Editing a nanobody against a Paenibacillus response regulator

The target is a putative DNA-binding response regulator from Paenibacillus agaridevorans, possibly just one domain of it. All structures and binding effects here come from computer prediction, and none is measured.

Target sequence: MMEMKAYIDGHFRESLTLTELAKRLYISPGYFCSLFRQATGVNYLEYIASLRMDFAKRLLTEDPSRRINEVAELCGYQDLKYFRKLFKRHHGMTPMKLKEEAQGGSPA

Starting nanobody: DVQLVESGGGLVQAGGSLRVSCAASGRTSIVNGMGWFRQAPGKEREFVAAINLIGGSTYYADSVKGRFTISRDSAKNTVYLQMNSLKPEDTAVYYCAAKKGWPGYWGSDENKYNYWGQGTQVTVSS

Here is the predicted structure of the unmutated complex.
Amino acid sequence: MMEMKAYIDGHFRESLTLTELAKRLYISPGYFCSLFRQATGVNYLEYIASLRMDFAKRLLTEDPSRRINEVAELCGYQDLKYFRKLFKRHHGMTPMKLKEEAQGGSPA
Amino acid sequence: DVQLVESGGGLVQAGGSLRVSCAASGRTSIVNGMGWFRQAPGKEREFVAAINLIGGSTYYADSVKGRFTISRDSAKNTVYLQMNSLKPEDTAVYYCAAKKGWPGYWGSDENKYNYWGQGTQVTVSS
Repeated sequence: MMEMKAYIDGHFRESLTLTELAKRLYISPGYFCSLFRQATGVNYLEYIASLRMDFAKRLLTEDPSRRINEVAELCGYQDLKYFRKLFKRHHGMTPMKLKEEAQGGSPA
Repeated sequence: DVQLVESGGGLVQAGGSLRVSCAASGRTSIVNGMGWFRQAPGKEREFVAAINLIGGSTYYADSVKGRFTISRDSAKNTVYLQMNSLKPEDTAVYYCAAKKGWPGYWGSDENKYNYWGQGTQVTVSS
């Protein structure tokens, strides 16, 4: 399961389906989910979402001129409304607020 | 099933720097968030900093932003708190805390942390 974590860490921006991940290990999707949660403490979707949300934050802080929809696409999301909801749940603020803090030059 | 041991506390003059460490042992594979809290005499314990161990995002209390840096050595299951430009107001017992499960923005909510260390004293003299 450490090798699967490394694979996900390198490919989280891509579409990663449960079926594809389980097939790489030659196990059923249900068994994959059980093993992954046992090994990491989270399901694989939460793991991928955490990587994507942290990457989104980095993109916005490194280049605050980026559009929010562009960041969502770079993180593998087509639904901007869903992306905004996940971002706020994950970071405690909206992507726009984080972008404004990165642009404003405020030390906060 | 997870044990946290802080180290690196001590006495330092105002304006100085100090690095405290937190080593995690036991069932560390399920630990996906770690953070630092502090408690000064006569005050409530307060959030200092947290790190998401999956994706690496960091979070800081406003009172320490720009002065403190949280980081990790994932090979050793250890997080660090580098404290620069220390002030007498930073004097406290510093507690390491760890969170299992989803590591979201619950960094400042101490009730979301499952494991706690015994603390290390940091004293900043004027």

The starting design sits on a mostly helical surface. Its CDR1 loop meets target residues A39 to G41, while CDR2 rests I54 against target Y47, S50 and L51 and gathers hydrogen bonds around target D54. CDR3 lies along target E46 and R89 to G92. Numbering runs sequentially along each chain, without an antibody scheme. Each round edits the best nanobody so far, called the parent.

Problem: Round 1 changes I to D at position 30, N to Q at 32, S to R at 57 and Y to S at 105. What happens?

Solution: The predicted effect is strongly negative, and no reliable pose emerges. The parent's I30 covers target G41 and its Y105 lies against target H91 and G92, so losing nonpolar surface may contribute.

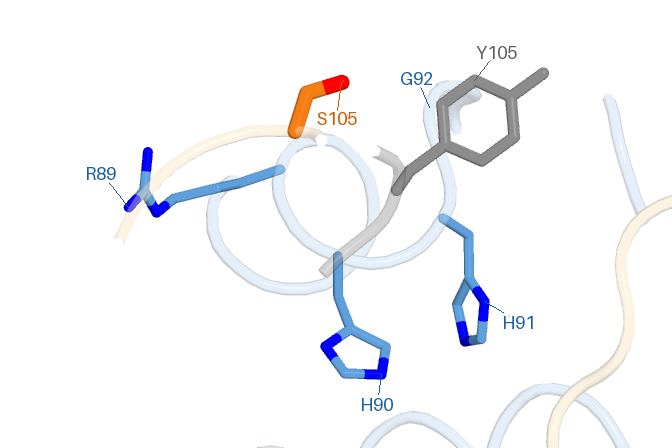
Y to S at 105, overlaid on the parent's pose near target H90, H91 and G92, with the old side chain gray, the new orange and target residues blue. In every panel, a dashed line is a polar contact in that particular model; the text goes by what most predictions agree on, which may be fewer bonds.

Problem: Round 2 tries N to S at position 52, S to E at 57, G to Y at 101 and W to Y at 102. How does it fare?

Solution: It has a large negative predicted effect, with no trustworthy placement. The parent's S57 hydrogen-bonds to target D54, an acid that could repel the incoming glutamate.

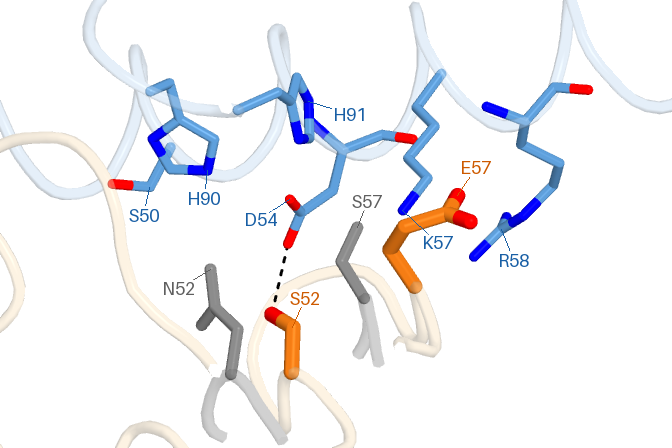
S to E at 57 and N to S at 52, near target S50, D54 and K57.

Problem: What follows in round 3 from N to G at position 52, S to T at 57 and W to L at 102?

Solution: The prediction is sharply negative and the pose uncertain. Glycine has no side chain to replace the bonds from binder N52 to target S50, D54 and H90, which is one possible cause.

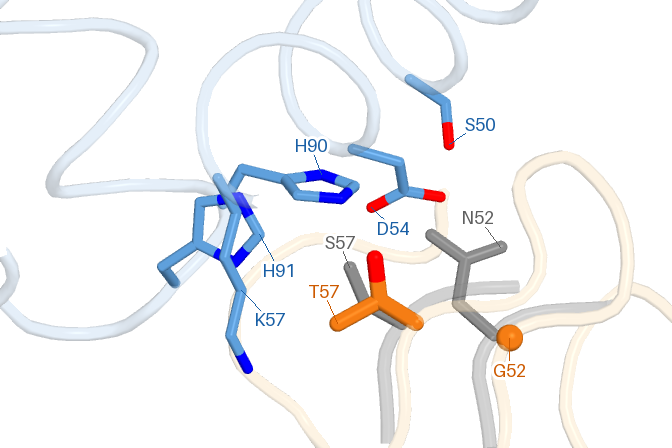
S to T at 57 and N to G at 52, near target S50, D54 and H90.

Problem: Round 4 combines I to V at position 30, G to R at 55, S to F at 57 and Y to R at 59. What is the effect?

Solution: Strongly negative, by prediction, with no settled pose. Binder G55 and S57 both bond to target D54 in the parent, and bulky replacements may crowd that close approach.

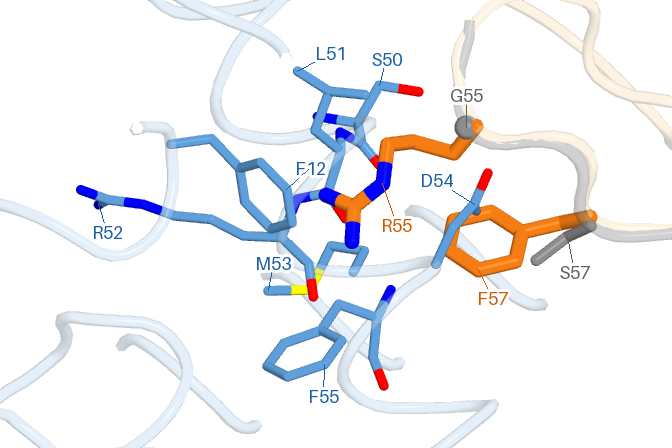
G to R at 55 and S to F at 57, overlaid on the parent's pose near target L51 and D54.

Problem: Round 5 makes S to H at position 29, N to S at 52, T to E at 58 and W to F at 102. How does it compare?

Solution: The predicted effect is positive, and this becomes the parent. Binder H29 rests against target A39 where serine made a hydrogen bond, and binder E58 keeps the backbone bond to target K57, whose charge may suit it. Binder S52 retains only target D54, F102 retains only target H90, and S57 loses its backbone bond. These trimmed contacts do not explain the gain.

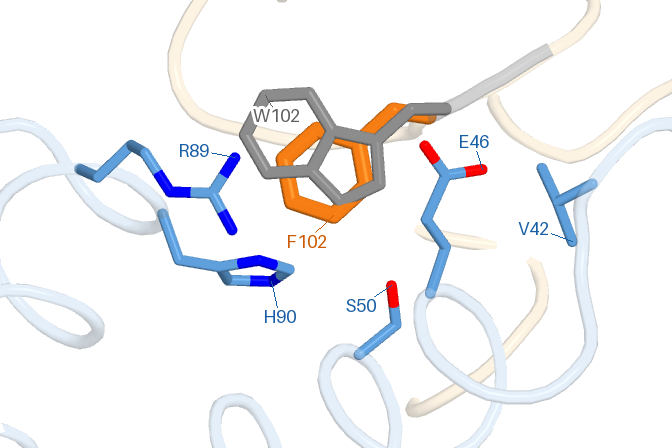
W to F at 102, near target E46, R89 and H90.

Problem: What do S to N at position 52, Y to F at 105 and W to P at 106 do in round 6?

Solution: Together their predicted effect is positive, and all are carried forward. Binder N52 bonds to target S50 and lies against target D54, while F105 keeps the backbone bond to target H90. Position 106 makes no steady contact before or after, but proline may stiffen the loop: binder P103 gains target E46 and S50, and F102 gains target R89. Binder N32 loses its bond to target T40.

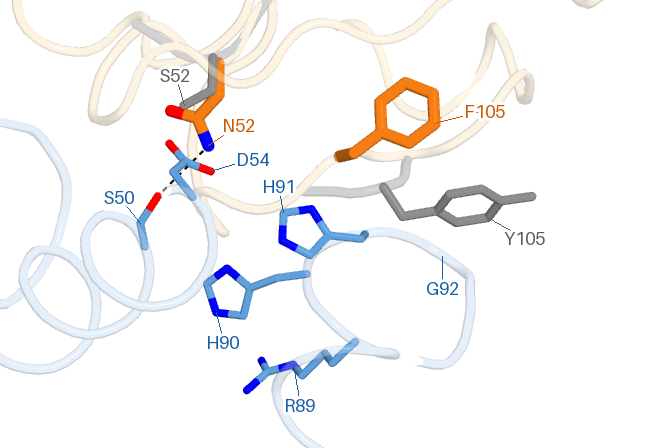
Y to F at 105 and S to N at 52, near target S50, D54 and H90.

Problem: Round 7 brings I to T at position 30, N to D at 32 and G to A at 104. What results?

Solution: A large negative effect is predicted, without a dependable pose. Threonine makes the contact with target G41 more polar, and alanine may restrict CDR3 where glycine only grazes target H90.

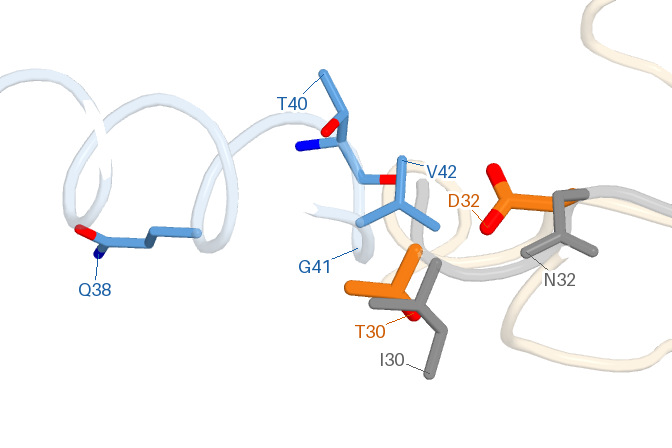
I to T at 30 and N to D at 32, near target T40, G41 and V42.

Problem: How does round 8 fare with I to A at position 30, I to L at 54, P to V at 103 and G to L at 104?

Solution: The predicted effect is heavily negative, and placement is unresolved. The parent's P103 fits against target V42, E46 and S50, so shape may matter here beyond being nonpolar.

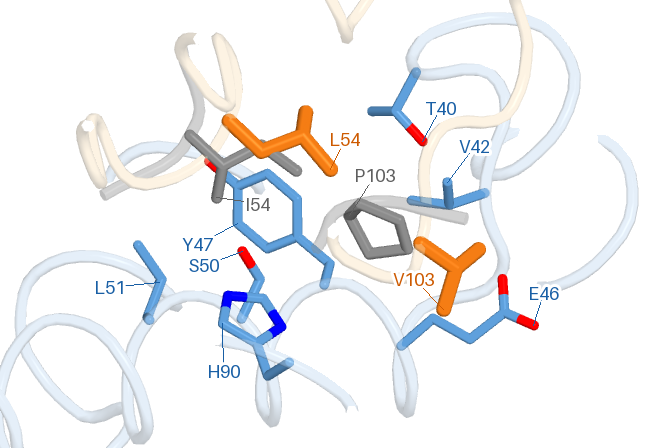
I to L at 54 and P to V at 103, near target V42, Y47 and S50.

Problem: Round 9 tests N to F at position 32, N to H at 52 and F to W at 102. Which way does it go?

Solution: Far into the negative, in the prediction, with no credible pose. Every edit adds bulk, and histidine may not reproduce the fit of binder N52 beside target S50 and D54.

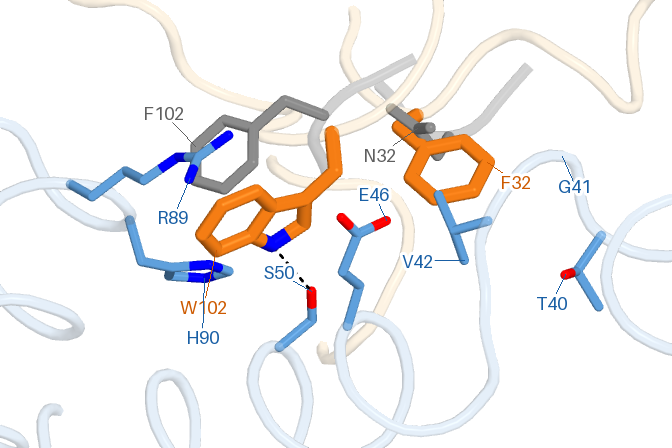
F to W at 102 and N to F at 32, near target V42, R89 and H90.

Problem: Round 10 introduces I to Y at position 54, G to K at 104 and F to D at 105. What is predicted?

Solution: The effect is strongly negative, and the nanobody finds no clear position. Charges now flank the parent's backbone bond to target H90 and may disturb it.

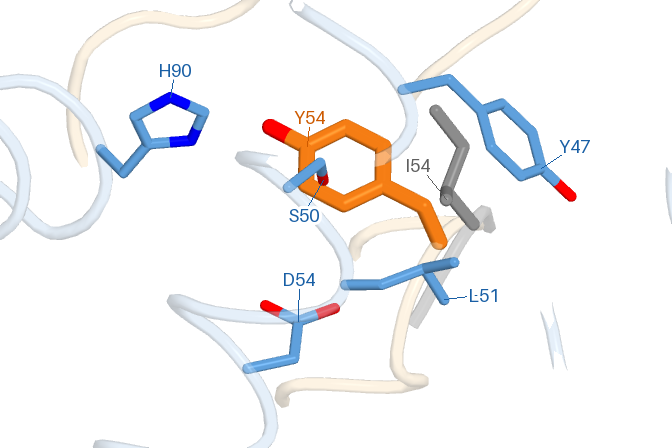
I to Y at 54, overlaid on the parent's pose near target Y47, S50 and L51.

Problem: What comes of round 11, with I to T at position 54 and F to V at 102?

Solution: The predicted effect is large and negative. Binder T54 still meets target Y47, S50 and L51, though with less nonpolar surface. Binder V102 only brushes target E46 and R89, whereas phenylalanine lay against target R89 and H90. Binder I30 also loses target G41, suggesting a looser fit.

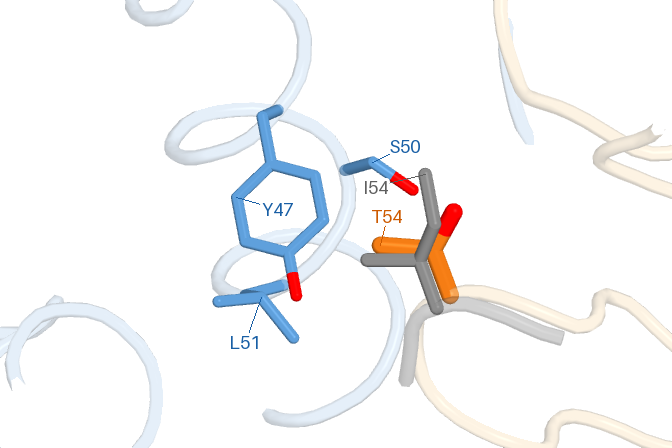
I to T at 54, near target Y47, S50 and L51.

Problem: Round 12 pairs I to W at position 54 with F to Q at 102. What happens?

Solution: The pair has a positive predicted effect and gives the new parent. Binder W54 keeps target Y47 and trades target S50 and L51 for T40 and V42. Binder Q102 hardly reaches target R89, N52 switches its bond from target S50 to H90, and P103 loses target E46 and its bond to target S50. The broad tryptophan ring plausibly outweighs these losses, although neither edit is tested alone.

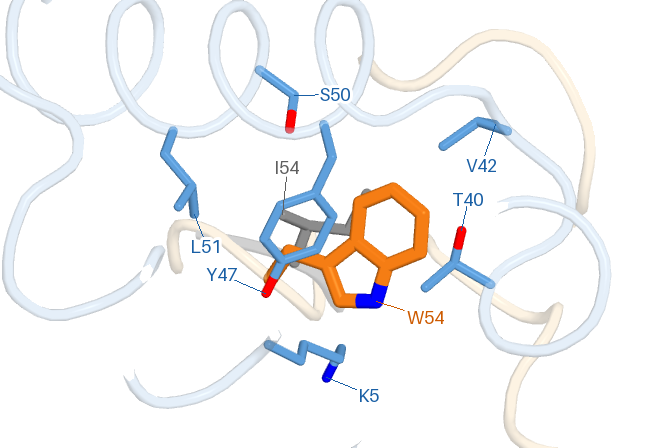
I to W at 54, near target T40, V42 and Y47.

Problem: Round 13 applies I to A at position 30, G to K at 56, P to K at 103 and F to K at 105. How does it do?

Solution: The predicted change is steeply negative, leaving no reliable pose. Long, charged lysines may fit poorly where the parent's G56 bonds to target D54 and its P103 nestles against target V42 and S50.

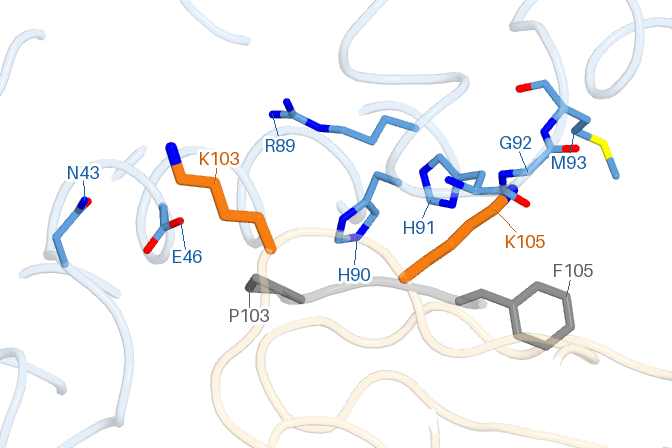
P to K at 103 and F to K at 105, overlaid on the parent's pose near target E46, H90 and H91.

Problem: What is the effect in round 14 of W to Y at position 54, Q to W at 102 and P to Y at 103?

Solution: It is predicted to be strongly negative, with the pose in doubt. Tyrosine may not span target T40, V42 and Y47 as tryptophan does, and the new rings may crowd CDR3.

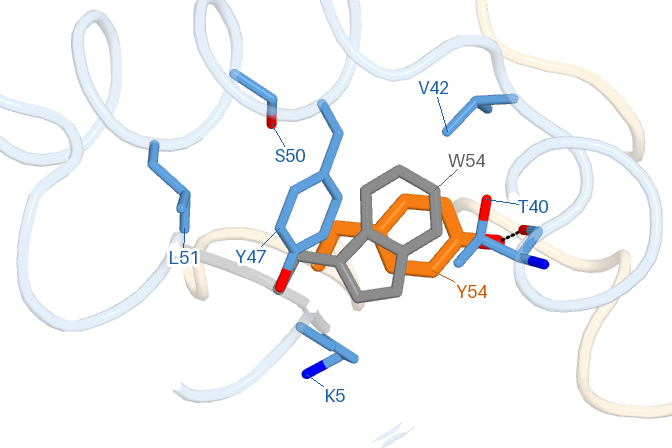
W to Y at 54, near target T40, V42 and Y47.

Problem: Round 15 makes W to I at position 54 and G to F at 104. What follows?

Solution: A large negative predicted effect follows. Binder I54 returns to target Y47, S50 and L51, F104 makes no lasting contact, and P103 loses target V42 and S50. Binder N32, N52 and S57 regain hydrogen bonds, which apparently cannot make up for the lost packing.

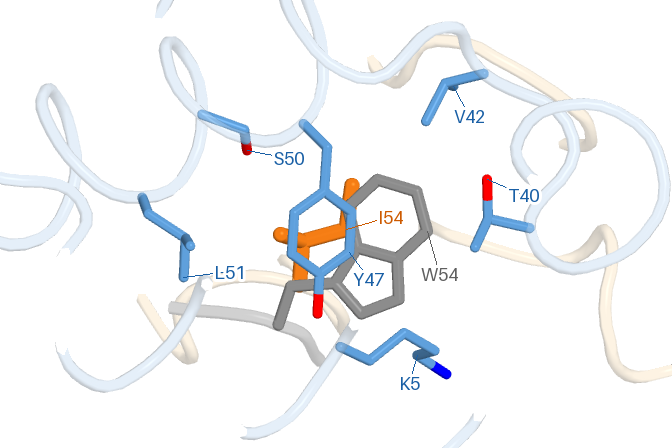
W to I at 54, near target V42, Y47 and L51.

Problem: How does round 16 turn out, with H to S at position 29, W to I at 54 and E to T at 58?

Solution: The predicted effect is deeply negative. Binder S29 bonds to target A39 again and T58 keeps the backbone bond to target K57. However, binder I54 gives up target T40 and V42, while N52 and G55 lose their bonds to target D54. This supports a role for tryptophan without isolating it.

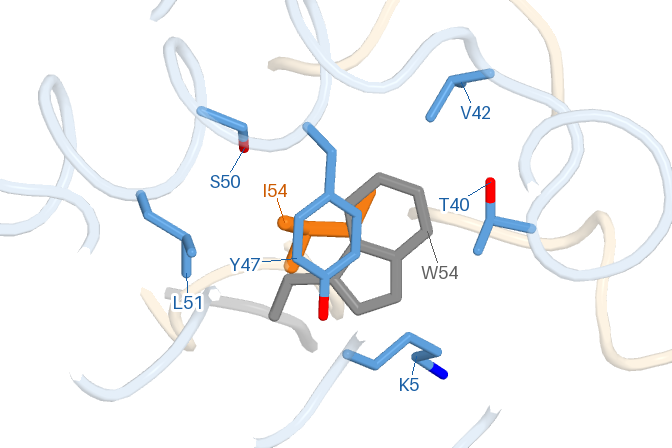
W to I at 54, near target T40, Y47 and S50.

Problem: Round 17 tries Y to V at position 59 and F to K at 105. What is the outcome?

Solution: The prediction turns strongly negative and yields no firm pose. The parent's Y59 both leans on and hydrogen-bonds to target H91, and valine lacks the reach and hydroxyl for that.

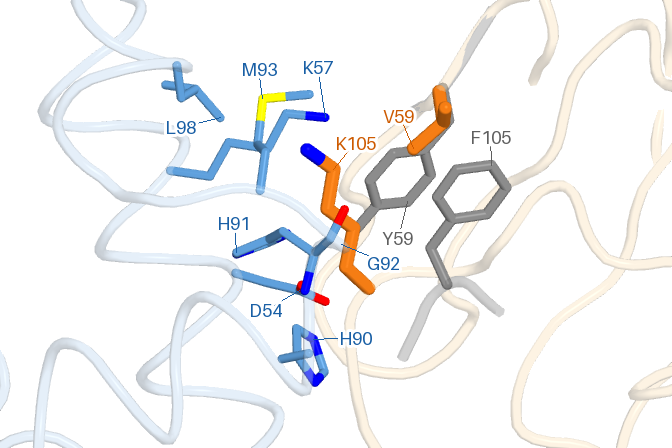
Y to V at 59 and F to K at 105, overlaid on the parent's pose near target H90 and H91.

Problem: What do I to S at position 30, E to T at 58 and Q to F at 102 bring in round 18?

Solution: They bring a large negative predicted effect. Binder F102 recovers target R89 and H90, and T58 keeps its backbone bond. Yet binder S30 touches target T40 without G41, and P103 loses target V42, so coverage of this patch may matter more.

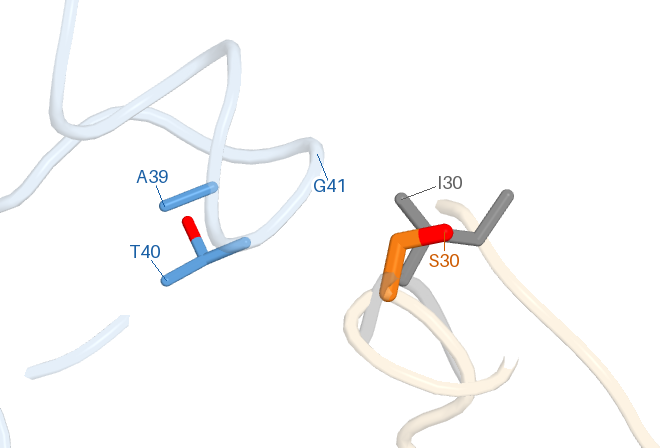
I to S at 30, near target A39, T40 and G41.

Problem: Round 19 combines I to Y at position 30, W to V at 54, S to Y at 57 and Y to Q at 59. How does it compare?

Solution: Its predicted effect is severely negative, with no convincing pose. Valine probably cannot bridge target T40, V42 and Y47, and tyrosine may be too large beside target D54.

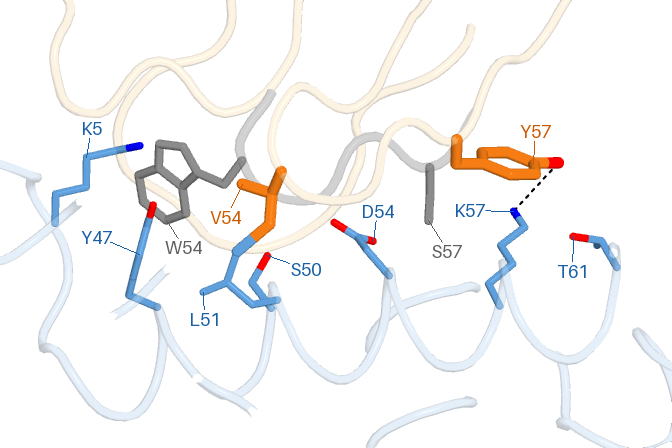
W to V at 54 and S to Y at 57, near target Y47, D54 and K57.

The best design overall comes from round 12. It is predicted to be far better than the start, with a confidently modelled interface, and carries H29, W54, E58, Q102, F105 and P106, with N52 restored.

Final nanobody: DVQLVESGGGLVQAGGSLRVSCAASGRTHIVNGMGWFRQAPGKEREFVAAINLWGGSEYYADSVKGRFTISRDSAKNTVYLQMNSLKPEDTAVYYCAAKKGQPGFPGSDENKYNYWGQGTQVTVSS

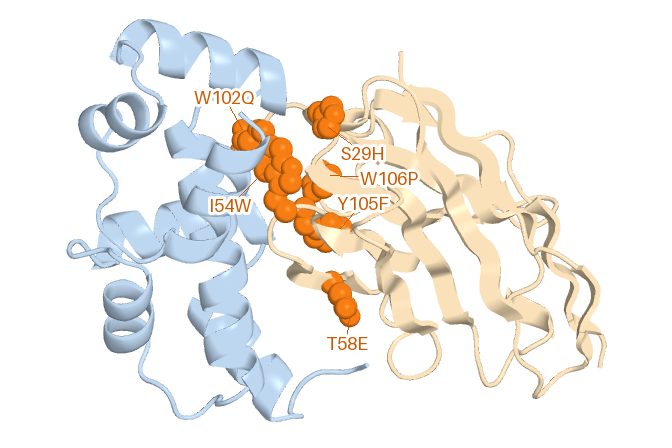
The whole final complex, with the target pale blue, the binder pale orange and side chains that differ from the start as orange spheres.

Because edits always come in groups, the preferences at single positions are inferences. The predictions favor nonpolar coverage of the target patch formed by T40, G41, V42, Y47 and S50, using binder I30, a broad W54 and a compact P103. Around target D54 they favor small residues that donate hydrogen bonds: binder N52, G55, G56 and S57. At target H90 and H91 they favor the ring and hydroxyl of binder Y59, plus an aromatic residue at 105 whose backbone bonds to target H90.

At the edges, binder H29 meets target A39 and the backbone of binder E58 bonds to target K57. In the framework, binder K65 forms a salt bridge with target E101 and binder D62 touches target A108. Binder position 102 does not appear to need a ring when W54 is present.

The predictions argue against adding bulk or charge at binder positions 55 to 57, placing charge at 103 to 105, or shrinking W54. They also favor leaving I30, Y59, P103 and G104 alone, since every variant replacing one of them fares far worse.